Scientist: The target is a DUF3426 domain-containing protein from Meiothermus: MRLGALILGIFFWLGLGQAQGVVYKLRVTEWSCTPSAGVMIARGTVVNQSGQTLHNVRVNLRVVDKVVTTVNGVPNRRVYGTNSAPIAERSLANGASSRFEVRVRPAQLQGTQCQLWFRSPDIVQIPTRVPGQ

The starting nanobody is: QVQLVESGGGLVQAGGSLRLSCAASGFSSDIGPIAWFRRAPGKEREFVAAIDWIDGSTFYTDSVKGRFTISRDHAKNTVSLQMNSLRPEDTAVYYCATRRAGSVTPYWGQGTRVTVSA

The predicted pose of the binder on its target:
């Protein structure tokens, strides 16, 4: 009959990073980064909360070492691949959401993790809240 | 050209606190982790803490865990090191360092002096 499962389905992870003194113009509501046949595929949904329409937003994916390594005594993460793609909506109105998908064929899949960021023609890194980042 | 400028060093009594800042210019999202190193008198430079600019992963040497906190501020292009419960053995010149993602060229700041008196 009626189930309490609907109540559990409303659990959201609110963007707690907004309390860190940074005003985020974009917010990723959910995303995943999973390998398939030698390709790392990042997918998710991004919301525009900038107060203005954003145009030609691109998602960037970089596949890096999961564990920090050092080069000449300086911590660094090696990069195994990077790529970008337009988000699904060419013009993203304030308050609207868009799907995104970007793929990288990295030189290595083992021991790696994904990094995401967003850009537009005018902003090389749009302040974005990304869960897990 | 990538440049790193440290600030916030000074003289503080044991048990006190200091906040170091590393201002980065000449790059954006294409850098690797930004790290703090320190060099005590008569010793080699040693790793203290690092943070990844993009995903915020943090890394600490054992001797500072629980006392030092590294953080980033995307709006200011800075990385900070909050140092609490300072001890005389924390006395050193503190340097921030980084490299571009996928590059072997390191960039070092000129350092900021921290002196912790007994």
């Amino acid at each position: 009959m009626r189930l309490g499962a609907l109540i559990l389905g409303i659990f959201f992870w609110l963007g707690l990073g907004q309390a860190q003194g940074v005003v985020y113009k974009l917010r990723v509501t959910e995303w995943s980064c999973t390998p398939s046949a030698g390709v790392m595929i990042a997918r998710g949904t991004v919301v525009n909360q900038s107060g203005q329409t954003l145009h030609n937003v691109r998602v960037n994916l970089r596949v890096v070492d999961k564990v920090v390594t050092t080069v000449n005594g300086v911590p660094n993460r090696r990069v195994y691949g990077t790529n970008s793609a337009p988000i699904a909506e060419r013009s993203l109105a304030n308050g609207a959401s868009s799907r995104f998908e970007v793929r990288v064929r990295p030189a290595q899949l083992q021991g790696t993790q994904c990094q995401l960021w967003f850009r537009s023609p005018d902003i090389v890194q749009i302040p974005t809240r990304v869960p897990g980042q | 050209q990538v440049q790193l400028v440290e600030s916030g060093g000074g003289l503080v009594q044991a048990g006190g606190s200091l906040r170091l800042s590393c201002a980065a210019s000449g790059f954006s999202s294409d850098i690797g982790p930004i790290a703090w190193f320190r060099r005590a008198p008569g010793k080699e430079r040693e790793f203290v803490a690092a943070i990844d600019w993009i995903d915020g992963s943090t890394f600490y040497t054992d001797s500072v865990k629980g006392r030092f906190t590294i953080s980033r501020d995307h709006a200011k292009n800075t990385v900070s090191l909050q140092m609490n419960s300072l001890r005389p053995e924390d006395t050193a010149v503190y340097y921030c360092a980084t490299r571009r993602a996928g590059s072997v060229t390191p960039y070092w700041g000129q350092g900021t002096r921290v002196t912790v008196s007994a």

Colleague: Every structure and binding effect we discuss is computed rather than measured.

Scientist: Good or bad for binding: Ser29 to Phe with Arg99 to Gly? In the binder's CDR1 loop, Ser29 hydrogen-bonds to the target's Arg62 and Trp117. In CDR3, Arg99 rests against the target's Val71 and Asn76.

Colleague: Very bad, by prediction. Neither new residue keeps a steady contact, and the binder shifts, its Asp52 trading a salt bridge with target Arg77 for one with Arg62. Either substitution could be responsible. The starting design remains the current lead.

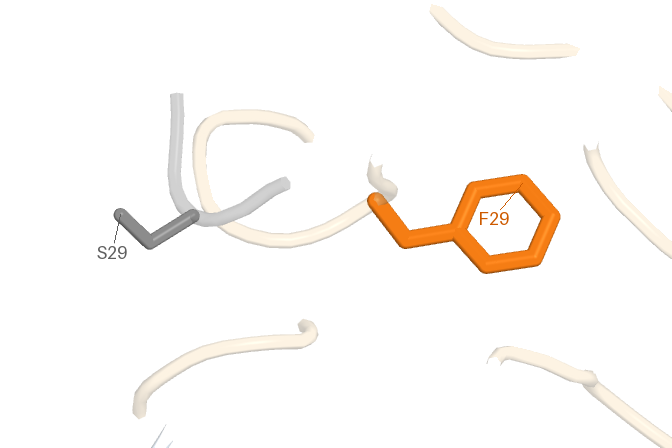
Binder Ser29 to Phe, with the old binder overlaid on the new pose; close-ups show old side chains gray, new ones orange and target residues blue, though none is near enough here. Dashes in these pictures mark polar contacts in a single prediction; a bond that most other predictions lack is treated as absent in the text.

Scientist: Would ordering Ser28 to Leu with Ala35 to Val give me a better binder? Ser28 grazes the target's Val124 and Gln125, and Ala35 sits against its Pro75.

Colleague: No, a worse binder is predicted. Leu28 finds no stable partner, Val35 meets target Val74 instead, and binder Ile54 loses its backbone hydrogen bond to target Gln133. The added CDR1 bulk may disturb the fit.

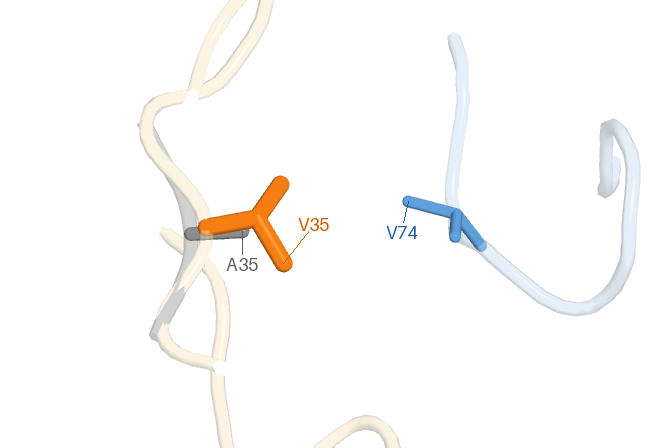
Ala35 to Val beside target Val74, with the old binder overlaid on the new pose.

Scientist: What happens to binding with Ile31 to Met and Pro33 to Phe, both in CDR1? Ile31 hardly reaches the target's Arg62, while Pro33 lies against its Asn76 and Arg77.

Colleague: Predicted binding goes up, making this the current lead. Met31 forms a backbone hydrogen bond to target Arg62, and Phe33 adds target Val68 and Pro75 to the proline's contacts. The ring plausibly covers more nonpolar surface, though this pair cannot separate the two effects.

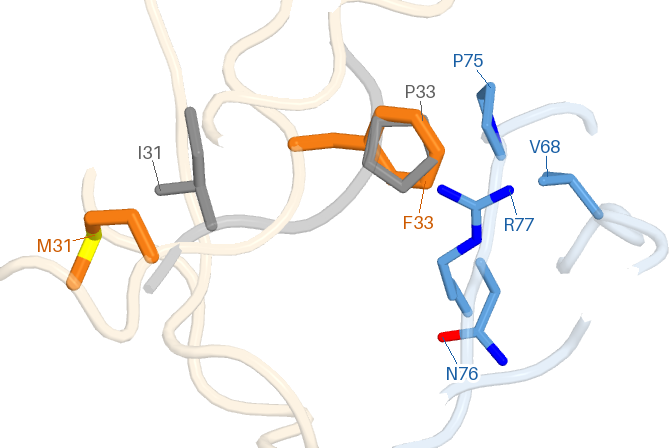
Pro33 to Phe and Ile31 to Met, with target Val68, Pro75, Asn76 and Arg77.

Scientist: Estimate whether Met31 to Ile with Arg99 to Leu improves, impairs or maintains binding. Met31 has that backbone bond, and Arg99 now only brushes target Asn76.

Colleague: It likely improves, according to the prediction, and both substitutions enter the current lead. Ile31 keeps the backbone bond, which therefore needs no methionine. Leu99 settles against target Val74, and binder Val104 gains target Val71. These valines probably suit a nonpolar neighbor better than a charged one.

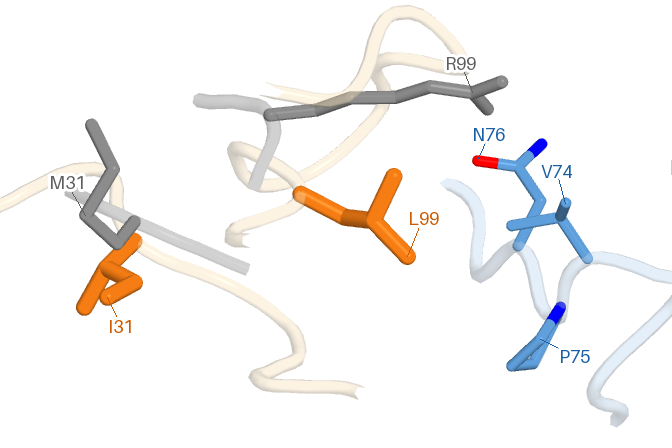
Arg99 to Leu and Met31 to Ile, with target Val74, Pro75 and Asn76.

Scientist: Good or bad: Asp52 to Gln with Ile54 to Gln, in CDR2? Asp52 forms a salt bridge with target Arg77 and a hydrogen bond with Gln115. Ile54 presses against target Gln115 and Trp117, with a backbone bond to Gln133.

Colleague: Very bad, as modelled. The binder cannot be placed reliably, so its new contacts are unknown. Giving up both a charge pair and a hydrophobic contact is a plausible cause.

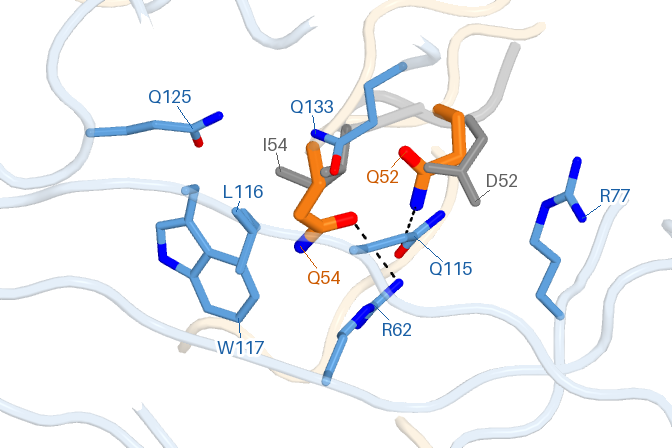
Asp52 to Gln and Ile54 to Gln, with target residues including Arg77, Gln115 and Trp117.

Scientist: Would ordering Ile54 to Gly alone give me a better binder? It removes the side chain lying against target Gln115 and Trp117.

Colleague: No, expect a much worse one. The backbone bond to target Gln133 survives, but the packing disappears, and binder Asp55 loses its hydrogen bond to target Gln115. The isoleucine seems both to fill space and to steady its neighbor.

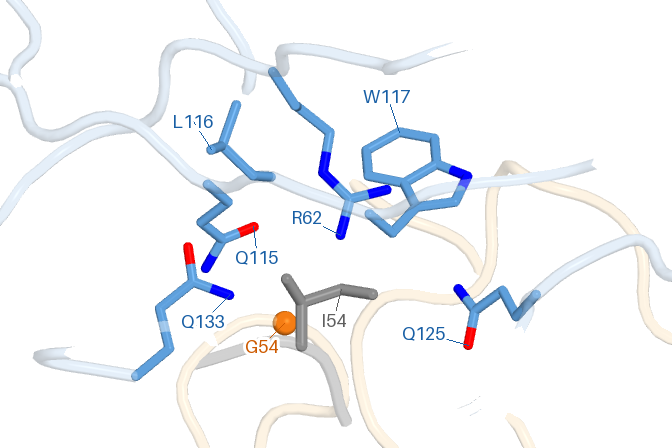
Ile54 to Gly, near target Gln115, Trp117 and Gln133.

Scientist: What happens with Ser29 to Ala and Gly32 to Lys? Ser29 touches target Trp117 and has a backbone bond to Arg62, which the binder's Gly32 only skims.

Colleague: Computed binding drops sharply. Yet Ala29 keeps both contacts, and Lys32 hydrogen-bonds to target Asn76 and the Arg77 backbone, so the contacts don't explain it. A positive charge near two target arginines may be costly, as may losing the serine hydroxyl.

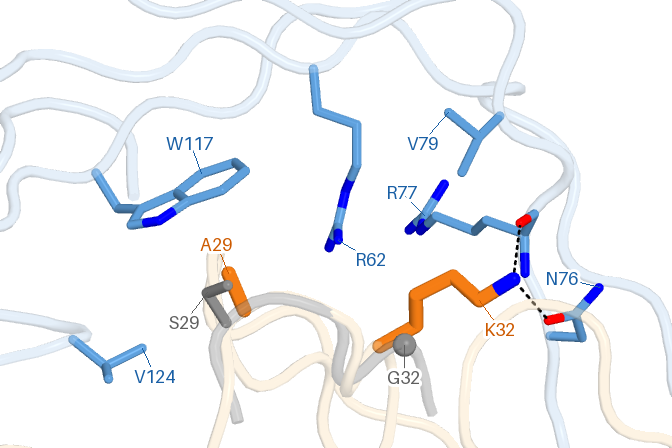
Ser29 to Ala and Gly32 to Lys, near target Arg62, Asn76, Arg77 and Trp117.

Scientist: Estimate the effect of Ser29 to Phe with Ile54 to Asn. Both existing residues touch target Trp117, and Ile54 also meets target Gln115.

Colleague: It is predicted to impair binding greatly. Phe29 spreads over target Trp117, Val124 and Gln125, while Asn54 keeps target Gln115 and Gln133 but leaves Trp117. The ring's extra contacts may not repay that loss, or the ring may itself fit poorly.

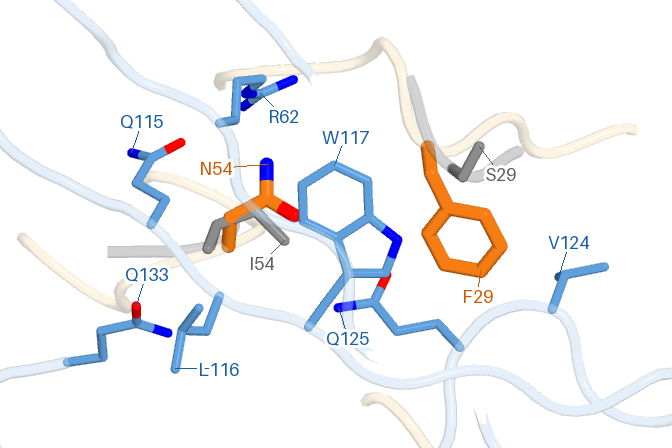
Ile54 to Asn and Ser29 to Phe, near target Gln115, Trp117, Val124 and Gln125.

Scientist: Good or bad: Ser29 to Asn by itself, where the serine meets target Arg62 and Trp117?

Colleague: Bad, in the prediction. Asn29 still leans on target Trp117 but loses the backbone bond to Arg62. Serine's combination of small size and a hydroxyl may help seat this stretch of CDR1.

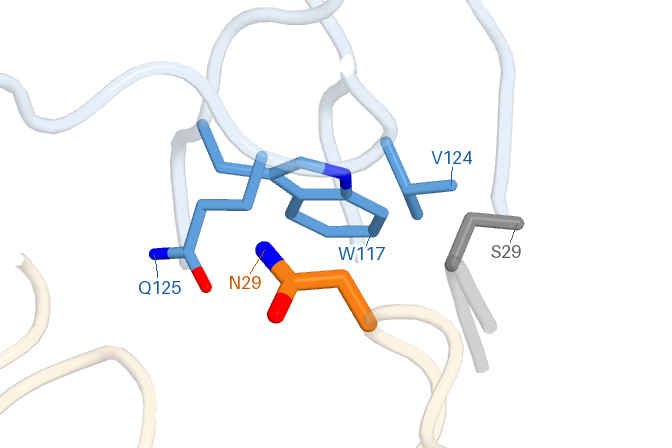
Ser29 to Asn, with target Trp117, Val124 and Gln125.

Scientist: Would Phe33 to Tyr with Ser57 to Asp be a better binder to order? Phe33 covers target Val68, Pro75, Asn76 and Arg77, and Ser57, in CDR2, hydrogen-bonds to that arginine.

Colleague: No, it is expected to be worse. Tyr33 gains a hydrogen bond to target Arg77 but loses Asn76, and Asp57 forms a salt bridge with the same arginine. Polar groups must shed water to pair up, and with binder Asp52 and Asp55 already nearby, more may not repay that cost.

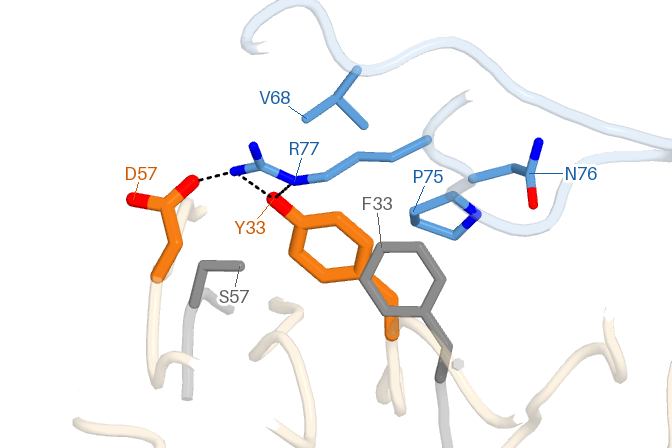
Phe33 to Tyr and Ser57 to Asp, with target Val68, Pro75, Asn76 and Arg77.

Scientist: What happens to binding in the Gly32 to Ile candidate? The glycine makes only glancing contact with target Arg62.

Colleague: It goes up in the model, and this becomes the current lead. Ile32 lies against target Arg77. In CDR3, Ala101 gains target Val79, Val104 gains target Val74, and Ser103 makes a backbone bond to target Asn76. Binder Ser57 loses its bond to the arginine. Isoleucine probably fills a gap and helps CDR3 settle.

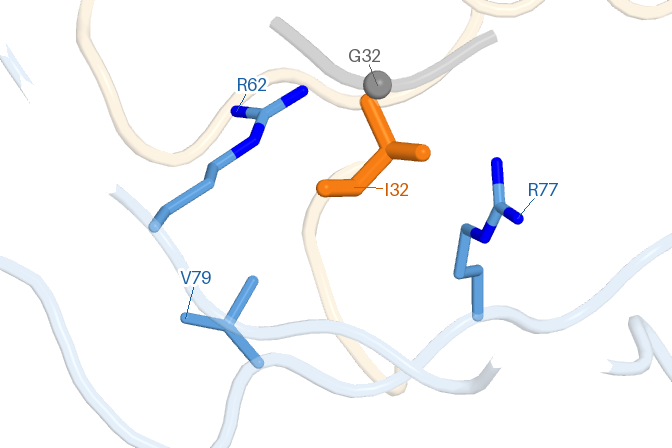
Gly32 to Ile, with target Arg62, Arg77 and Val79.

Scientist: Estimate the effect of Phe33 to Gly with Trp53 to Leu. Phe33 now covers target Val68, Pro75 and Arg77, and Trp53, in CDR2, hydrogen-bonds to target Gln125.

Colleague: It severely impairs predicted binding. Gly33 holds no lasting contact, and Leu53 makes a backbone bond to target Gln125. The binder moves, and its Ser29 and Ile31 lose their bonds to target Arg62. Removing two aromatic side chains may leave too little to hold it in position.

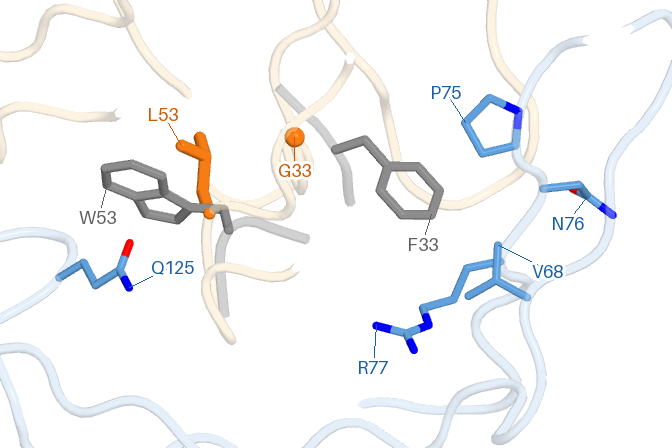
Phe33 to Gly and Trp53 to Leu, near target Val68, Pro75, Arg77 and Gln125.

Scientist: Good or bad: Val104 to Tyr? This CDR3 valine nestles against target Val71, Val74 and Asn76.

Colleague: Bad, as computed. Of those three, Tyr104 keeps only Val71, adding a backbone bond to target Asn72. Other binder residues gain contact with target Pro75, but target Arg77 loses its salt bridge to binder Asp55 and its backbone pairing with binder Gly102. The ring is probably too large for the valine's place.

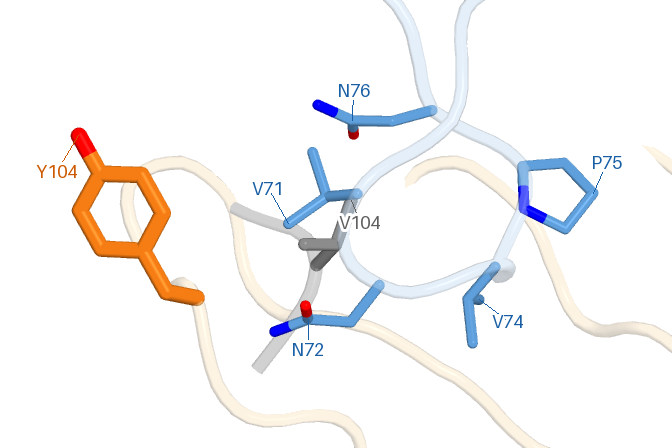
Val104 to Tyr, near target Val71, Asn72, Val74 and Asn76.

Scientist: Would ordering Phe33 to Gly alone give me a better binder? That takes the ring off target Val68, Pro75 and Arg77.

Colleague: No, the prediction is a worse binder. Gly33 has no steady partner, and in CDR3, Leu99, Gly102 and Ser103 each lose a contact, so the ring seems to support that loop too. The drop is smaller than when Trp53 to Leu comes along, suggesting that substitution adds harm.

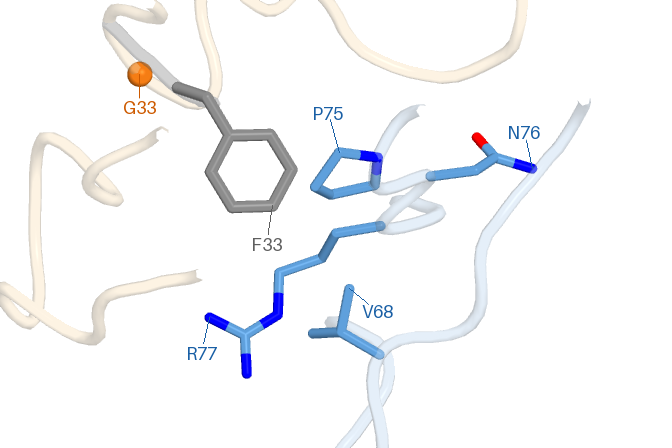
Phe33 to Gly, with target Val68, Pro75, Asn76 and Arg77.

Scientist: What happens with Ile54 to Asn alone? The isoleucine still rests on target Gln115 and Trp117, with its backbone bond to Gln133.

Colleague: Modelled binding falls steeply. Asn54 touches and hydrogen-bonds to target Gln115 but loses the other two partners, and binder Ile31, Asp55 and Gly102 each lose a hydrogen bond. A polar side chain of similar size apparently cannot replace hydrophobic packing against the tryptophan.

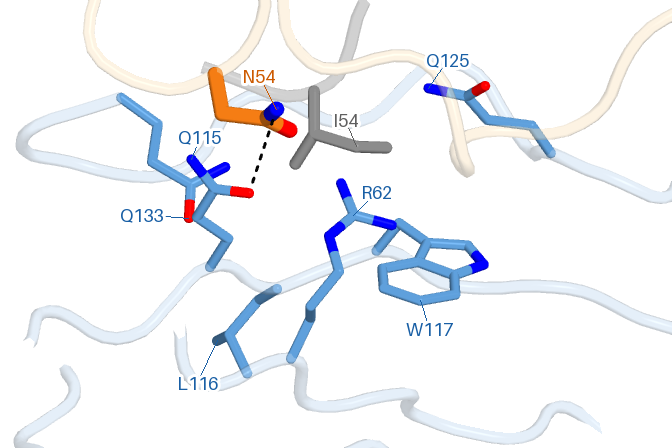
Ile54 to Asn, near target Gln115, Trp117 and Gln133.

Scientist: Estimate whether Ile32 to His improves, impairs or maintains binding. Ile32 lies against target Arg77.

Colleague: It is expected to impair binding heavily. His32 still touches that arginine, but binder Ser29 and Gly102 lose their backbone bonds, and Ala101 leaves target Val79. A flat, polar ring may fit here less well than a branched aliphatic chain.

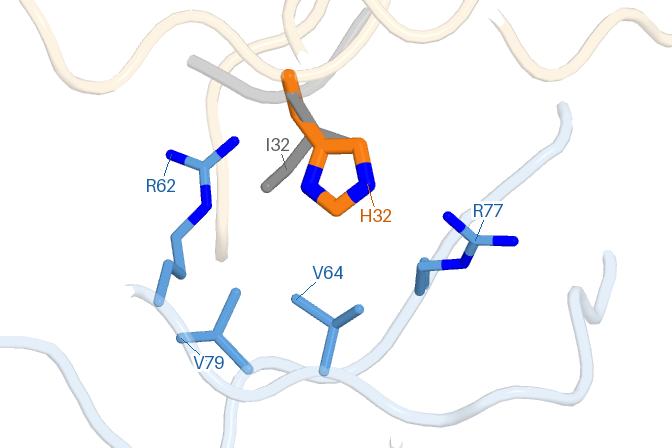
Ile32 to His, with target Arg62, Val64, Arg77 and Val79.

Scientist: Which candidate ranks best overall?

Colleague: The one carrying Gly32 to Ile, Pro33 to Phe and Arg99 to Leu. Its predicted binding is far better than the starting design's, and its interface is modelled with confidence.

Its sequence is: QVQLVESGGGLVQAGGSLRLSCAASGFSSDIIFIAWFRRAPGKEREFVAAIDWIDGSTFYTDSVKGRFTISRDHAKNTVSLQMNSLRPEDTAVYYCATLRAGSVTPYWGQGTRVTVSA

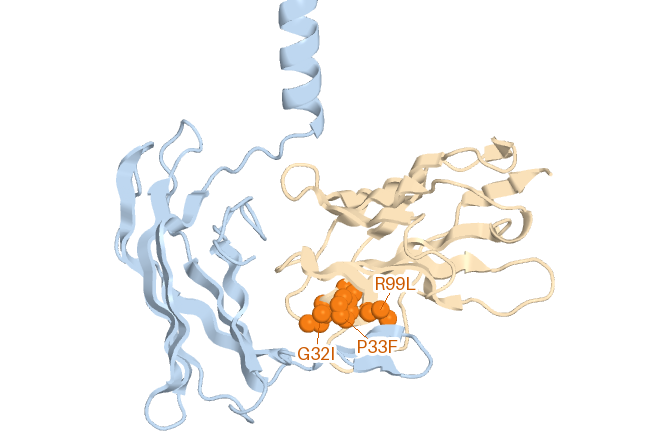
The whole final complex, target pale blue and binder pale orange, with side chains that differ from the start as orange spheres.

Scientist: What does this target want from a binder?

Colleague: The predictions favor nonpolar side chains along the target's stretch from Val68 to Val79: isoleucine at binder position 32, phenylalanine at 33, leucine at 99 and a compact valine at 104, although Leu99 is never assessed alone. They also favor the binder's hydrophobic Ile54 and small Ser29 against target Trp117. The best candidate retains Trp53 at target Gln125, and the acidic Asp52 and Asp55 at target Arg77 and Gln115.

They disfavor glycine at 33 or 54, a polar residue at 54, histidine at 32, asparagine at 29 and tyrosine at 104. A new hydrogen bond or salt bridge is not enough by itself, since several candidates gain one and are still predicted to bind worse.